# Fitting a helical minibinder to NrdR

The target is the transcriptional repressor NrdR: MKCQICGHEETKVIDSRTTESSEAIRRRRECLKCKARFTTYERKEETPLMVVKKENLREPFDRSKIMDGLLRAVVKRQVSRQQLEDLIDDIEIELRNEFKYEVKASEIGEMVLKRLKKIDKVAYIRFASVYKDFDGPQEFVKELNKLK

The starting design is a 93-residue minibinder: GEEEREKEKEQARKDIAMIEGNMEAIKVAYAETKAEKKEVEKVVKALEESGENKEELAKAVKEFKDLKELLKIYPEAYDFNKEWKEEKEEILQ

A model of the two together, with the target as the first chain:
Amino acid sequence: MKCQICGHEETKVIDSRTTESSEAIRRRRECLKCKARFTTYERKEETPLMVVKKENLREPFDRSKIMDGLLRAVVKRQVSRQQLEDLIDDIEIELRNEFKYEVKASEIGEMVLKRLKKIDKVAYIRFASVYKDFDGPQEFVKELNKLK
Amino acid sequence: GEEEREKEKEQARKDIAMIEGNMEAIKVAYAETKAEKKEVEKVVKALEESGENKEELAKAVKEFKDLKELLKIYPEAYDFNKEWKEEKEEILQ
Repeated sequence: MKCQICGHEETKVIDSRTTESSEAIRRRRECLKCKARFTTYERKEETPLMVVKKENLREPFDRSKIMDGLLRAVVKRQVSRQQLEDLIDDIEIELRNEFKYEVKASEIGEMVLKRLKKIDKVAYIRFASVYKDFDGPQEFVKELNKLK
Repeated sequence: GEEEREKEKEQARKDIAMIEGNMEAIKVAYAETKAEKKEVEKVVKALEESGENKEELAKAVKEFKDLKELLKIYPEAYDFNKEWKEEKEEILQ
């Protein structure tokens, strides 16, 4: 790590401790050239996931929007809220593990539909109707044909 | 204001058009599946009368049952879209 005082590119760690929250590692460093000391914090890189909609509109990933669509799709169906929470959790984990910065709304829709089909076929088709980021009516017909 | 309400109405009109497309697609799928079920039923009857191939009969019976299930699913999706369309139509009033 580069020294900000003299520009030397090598520093050594002389002390390491976790922060009180345990969300970062506090390190005390010393420049190998000028002996200047400074503190750095090592944190997990938080990469915001952006959803790309039609016409390249971008918005942050918001699980509540997906949940709202799912709740509407399961009205009067025997699908628990916990099953829906687990479904969204699995999708969110998969997306973050792929180190993506962006995902198409249509890809999220397909991930939901794939999982929902195994849970309840009526909810699956209802959700396909609600999730508007499909590329037109042909995508809805494609989802209907997947039930055959 | 008036501009926001008119934008809301325009979005509702777009939503209605999409929902009507969904409803038409479901209607077509229902009709096709119903016709396919009738054809598979004929195959099942012919195989039962011949008695020649139990494996082929089992496949036809399973296909028949799957088609019957779809004919129960499609109306649920149609009614859902119809109710959703009615909600959007209220925005236009």

All structures and binding effects here are computed rather than measured.

Two binder helices lie against the target's C-terminal region. On helix 1, N22, A25 and I26 gather around target F140, while D15 and E32 pair with target K132 and K148. Helix 2 runs from L70, against target L147 and K148, past I73, Y74 and A77 on a largely hydrophobic surface, to F80, W84 and E87 around target R72. Each mutant is built on the best design so far, the incumbent.

## 1. L70M

Binder L70 rests against target L147 and K148. With methionine there, the binder is predicted to grip more loosely than the incumbent, so leucine stays. M70 keeps only L147, and binder I26 loses target L144. The more flexible chain may support the end of the target helix less well.

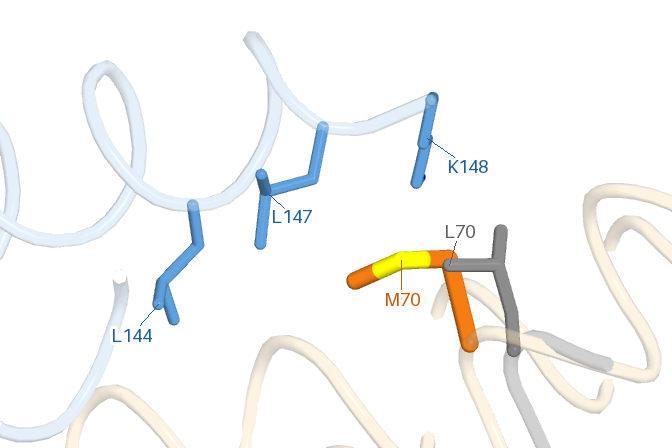
L70M beside target L144, L147 and K148, with the old side chain gray, the new one orange and target residues blue. Each close-up shows one of several predicted models, with close polar atoms joined by dashes; some don't hold up in repeat predictions, and the text doesn't count them.

## 2. A25G

On helix 1, A25 touches target F140. A25G is computed to be favorable for binding and is carried forward. Glycine only grazes the target, but binder E24, V28 and A29 now meet target P137, V141 and L144, respectively, although the E32 salt bridge goes. Removing the methyl probably lets the helices settle closer.

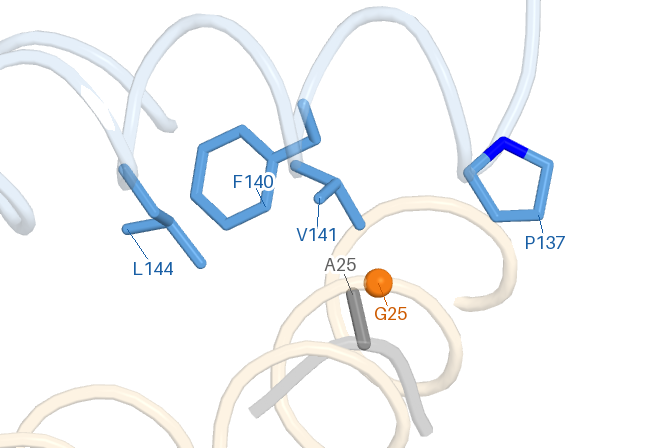
A25G with target P137, F140, V141 and L144.

## 3. F80I

The ring of binder F80 lies among target R72, R126 and V130. In the model, F80I underperforms the incumbent and is dropped. I80 contacts target V122, I125 and R126, the pose shifts, and the packing just gained on helix 1 disappears. The ring's reach may help position the whole binder.

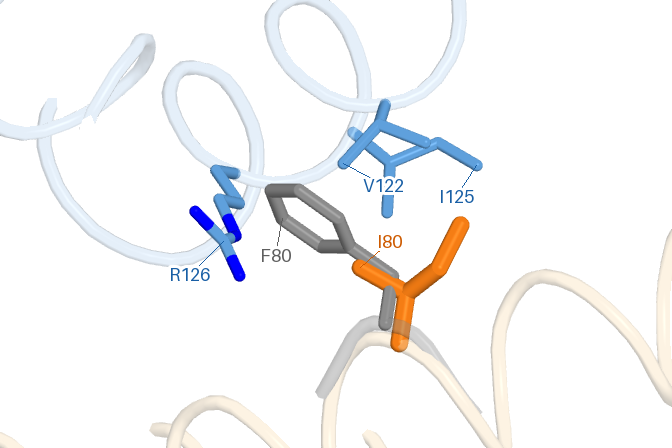
F80I with target V122, I125 and R126, the old binder laid onto the new pose.

## 4. G21N

G21, on helix 1, just brushes target P137. Relative to the incumbent, G21N is expected to bind about the same, and glycine stays. Asparagine lies against target G136 and P137, so extra contact at this edge seems to be worth little.

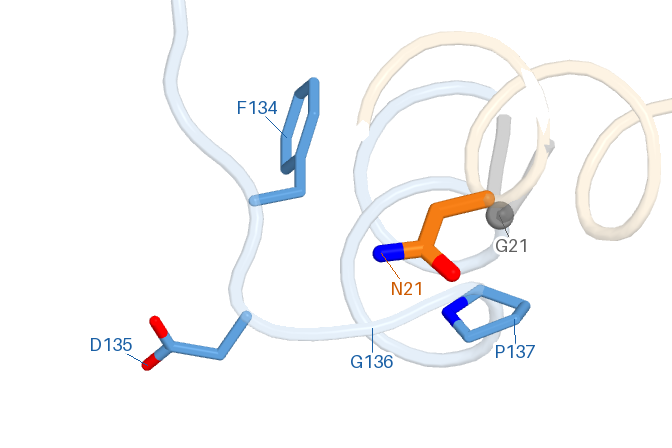
G21N with target F134, D135, G136 and P137.

## 5. W84Y

In the incumbent, W84 on helix 2 contacts target S129 and V130. Once W84Y is made, the predicted grip tightens, and this mutant takes over. Tyrosine keeps V130 and trades S129 for target R72. The smaller ring may fit better beside the arginine while still offering a flat aromatic face.

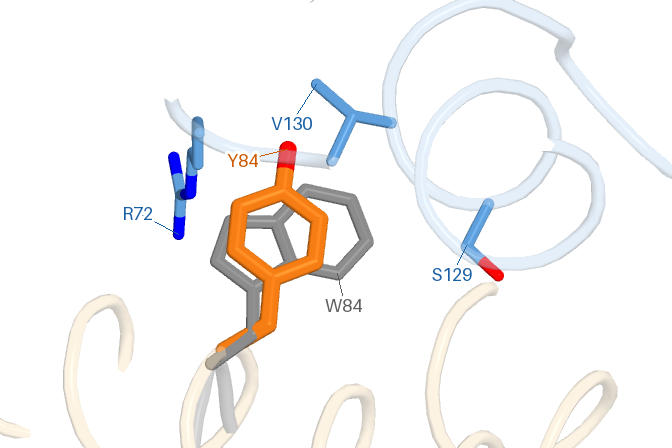
W84Y with target R72, S129 and V130.

## 6. I26L+V28I+L70W

Binder I26 touches target F140, V28 touches target V141, and L70 meets target L147 and K148. The combination is predicted to favor binding, and all three mutations join A25G and W84Y.

The old partners remain, while L26 adds target L144 and W70 adds target K121. Binder Y74 gains a hydrogen bond to target K148 but leaves I125; binder A29 and E36 lose target L144 and K148. Fuller hydrophobic packing plausibly outweighs those losses, though no single mutation can take the credit.

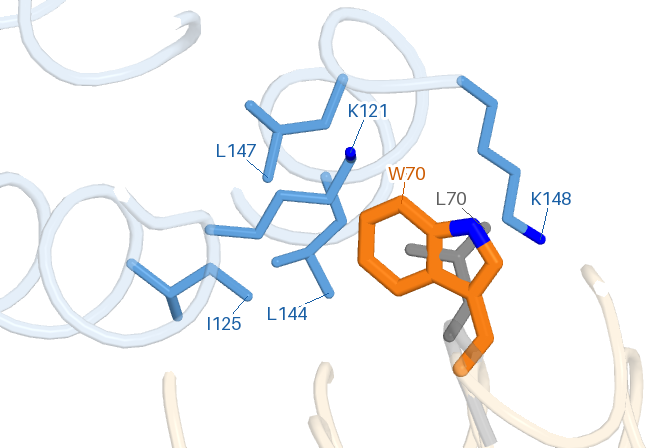
L70W with target K121, I125, L144, L147 and K148.

## 7. I73T

I73, on helix 2, sits against target K121 and V122. As modelled, I73T performs like the incumbent and is not kept. Threonine holds only V122, and binder W70 and Y74 also lose contacts. Meanwhile binder A29 picks up target V141 and L144, and T33 leans on target K148, so helix 1 may be compensating.

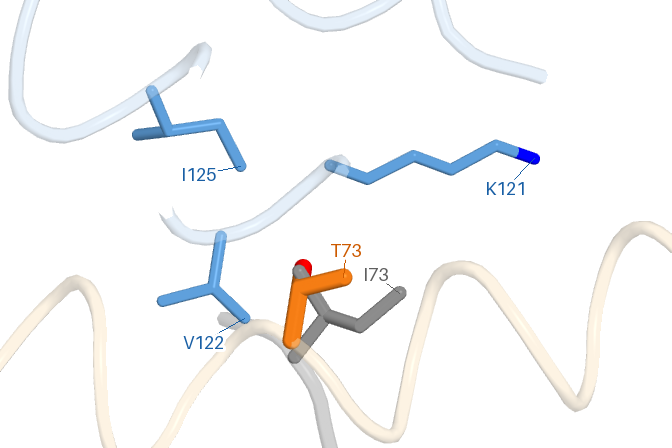
I73T with target K121, V122 and I125.

## 8. I73V

This mutation shortens the same isoleucine, beside target K121 and V122, by one carbon. Relative to the incumbent, predicted binding is about the same, and I73 stays. Valine preserves both contacts, suggesting that the extra carbon does little.

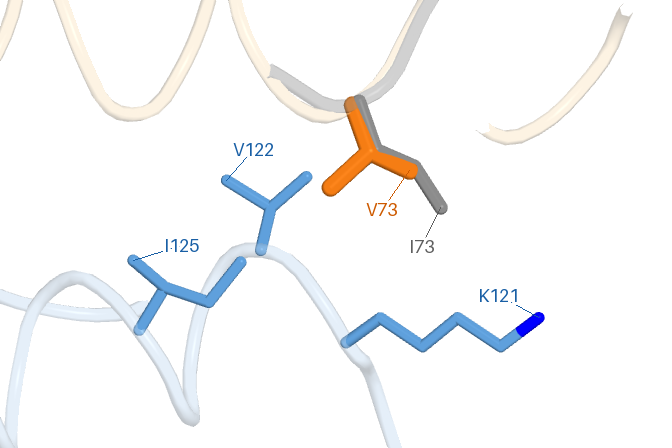
I73V with target K121, V122 and I125.

## 9. A17P+G25A+Y84W

Binder A17 has no steady partner, G25 skims the surface around target F140, and Y84 contacts target R72 and V130. Once these mutations are made, the binder is expected to grip far more loosely, and the incumbent stands.

P17 also lacks a partner, A25 meets target P137 and F140, and W84 loses R72. Two helpful mutations are reversed here, and proline tends to disrupt helices. Any of these could contribute.

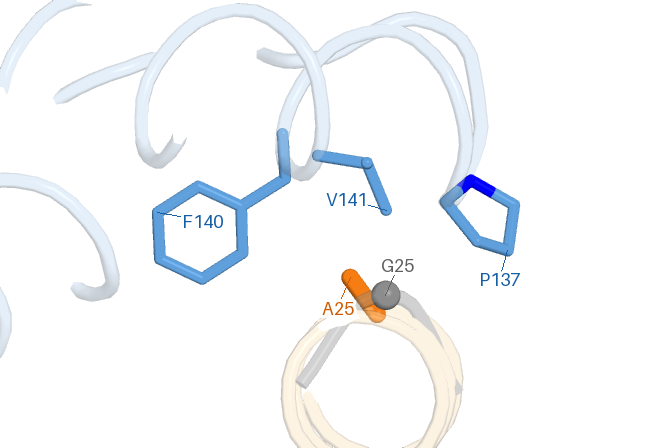
G25A with target P137, F140 and V141.

## 10. L26Q+Y84L+E87R

Binder L26 covers target F140 and L144, Y84 meets target R72 and V130, and E87 forms a salt bridge with that arginine. The set is computed to be strongly unfavorable and is discarded.

Q26 keeps only F140, L84 hardly reaches V130, and R87 has no steady partner. Binder F80 also leaves target R72. Losing the rings and opposite charge around that arginine is a likely cost, as is placing an amide on a hydrophobic patch.

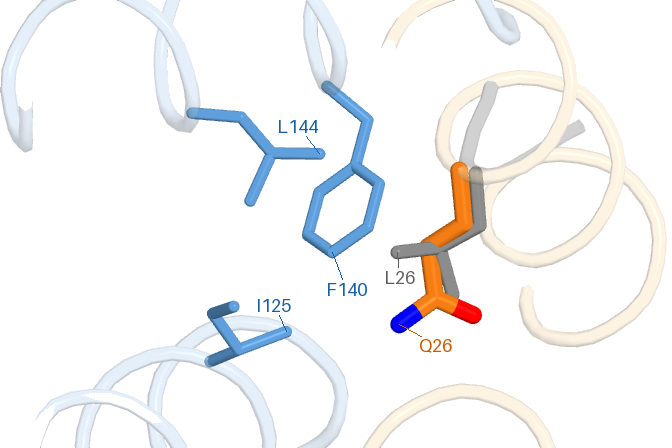
L26Q with target I125, F140 and L144.

## 11. I28F+W70F+Y74R

Binder I28 touches target V141, W70 spans target K121, L147 and K148, and Y74 engages target L144 and K148. This mutant is predicted to fall far short of the incumbent and is dropped. The model finds no reliable placement, so contacts cannot explain the result. Repulsion between the new arginine and nearby target lysines is one possibility.

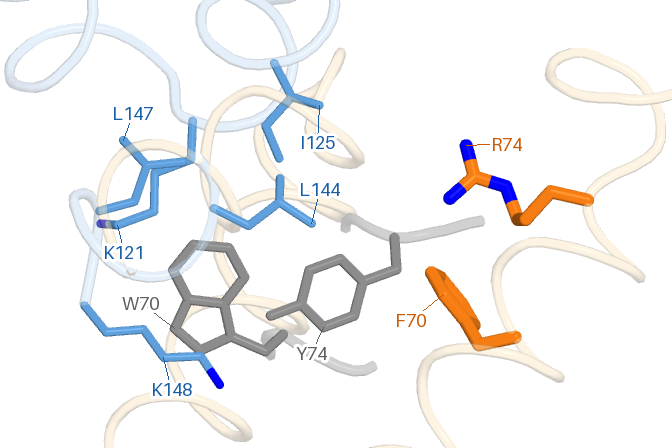
W70F+Y74R laid onto the earlier design's pose, with target K121, I125, L144, L147 and K148.

## 12. Y84Q

Binder Y84 lies against target R72 and V130. Relative to the incumbent, Y84Q is expected to bind worse, so tyrosine stays. Glutamine hydrogen-bonds to R72 but gives up V130, while target K148 exchanges its bond with binder Y74 for a salt bridge with E36. A polar link apparently cannot replace a ring that fits both neighbors.

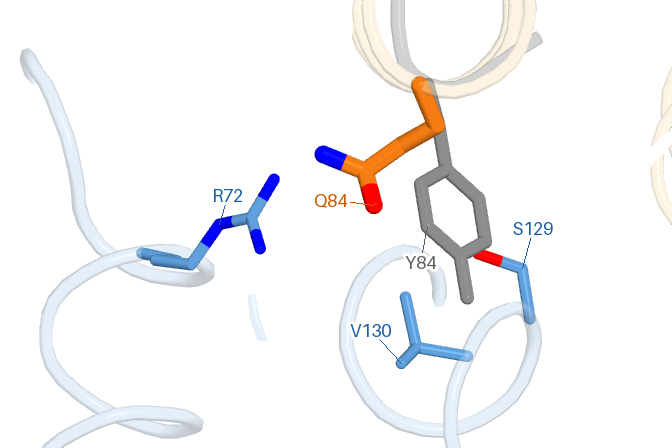
Y84Q with target R72, S129 and V130.

## 13. M18Q+N22Y+L26D

On helix 1, M18 touches target D133, N22 bonds to the target S129 backbone and touches F140, and L26 covers target F140 and L144. With all three replaced, the modelled grip is far looser, and the incumbent remains.

Q18 hydrogen-bonds to D133, and Y22 packs broadly and bonds to the backbone of target K132 and F134. D26, however, scarcely reaches leucine's former partners. A charge beside that hydrophobic patch may cost more than the new bonds repay, though its effect is not isolated.

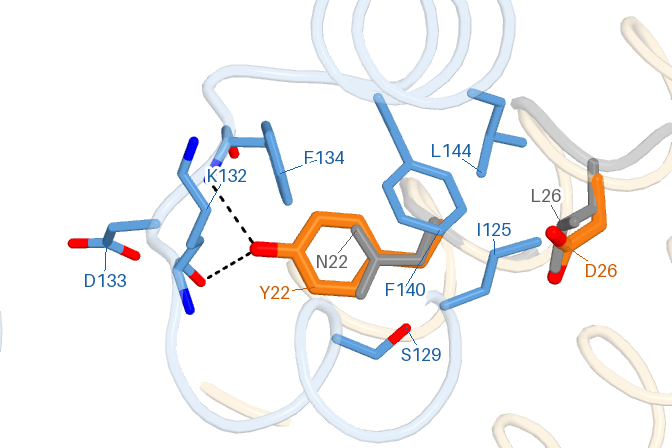
N22Y+L26D with target I125, S129, K132, D133, F134, F140 and L144.

## 14. M18H+N22D+L26F

The same binder residues change, again from their places against target S129, D133, F140 and L144. This combination is predicted to be strongly unfavorable and is not kept.

H18 and D22 both hydrogen-bond to S129, and F26 adds target I125. On helix 2, E83 gains a salt bridge to target K76, but E76 loses its bridge to target R126 and F80 leaves target V130. Repacking helix 1 may unsettle its neighbor, and partly burying D22 could also be costly.

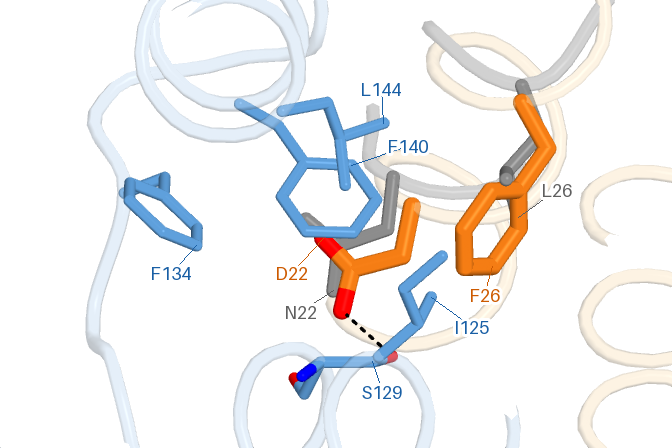
N22D+L26F with target I125, S129, F134, F140 and L144.

## 15. T33W+W70N+Y74W

Binder T33 and Y74 hydrogen-bond to target K148, Y74 also touches target L144, and W70 spans target K121, L147 and K148. By prediction, the mutant underperforms the incumbent and is set aside.

W33 lies against L144 and K148 and bonds to target N145. But N70 only bonds to K121, and W74 makes no steady contact. The gains on helix 1 seem not to cover the packing lost on helix 2.

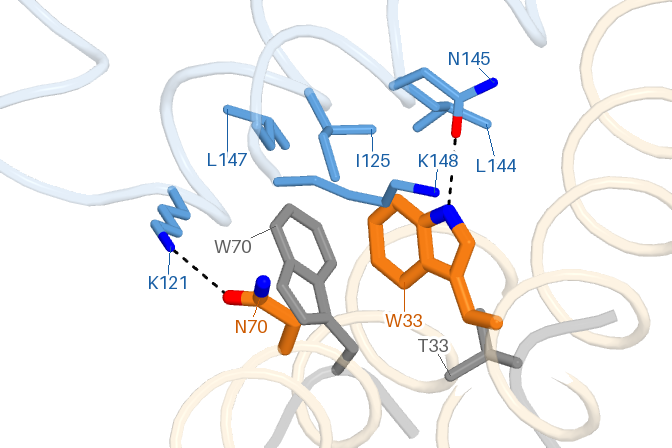
T33W+W70N with target K121, I125, L144, N145, L147 and K148.

## What NrdR wants from a binder

The best design is mutant 6, carrying A25G+I26L+V28I+L70W+W84Y. It is predicted to bind far better than the start, with a confidently modelled interface.

Its sequence is: GEEEREKEKEQARKDIAMIEGNMEGLKIAYAETKAEKKEVEKVVKALEESGENKEELAKAVKEFKDLKEWLKIYPEAYDFNKEYKEEKEEILQ

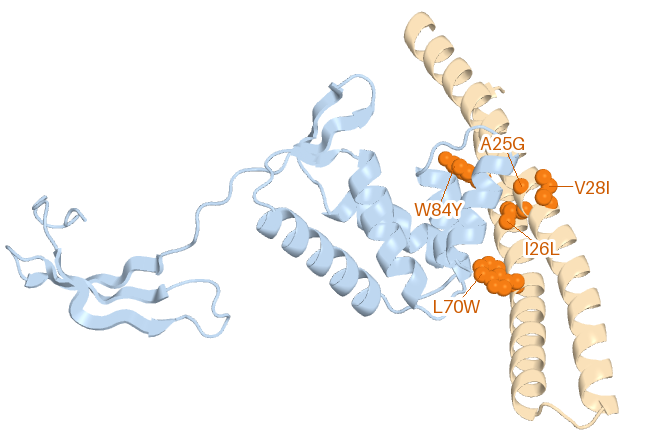
The final complex, with the target pale blue, the binder pale orange and side chains that differ from the start as orange spheres.

On binder helix 1, the predictions favor glycine at 25, flanked by aliphatic residues at 26 and 28 that cover target F140, V141 and L144. On helix 2, they favor phenylalanine at 80 and tyrosine at 84 against target R72 and V130. Tryptophan at 70, tyrosine at 74, asparagine at 22 and glutamate at 87 complete the favored interface, although these, like the choices at 26 and 28, are supported only by combined mutations.

Binder positions 21 and 73 tolerate the substitutions tried. The predictions argue against removing the rings at 80 or 84 and against methionine at 70. Less directly, they discourage polar residues at 26, proline within helix 1, and positive charges facing target R72 or K148. Throughout, they tend to favor a close fit of both helices over extra hydrogen bonds bought at the expense of packing.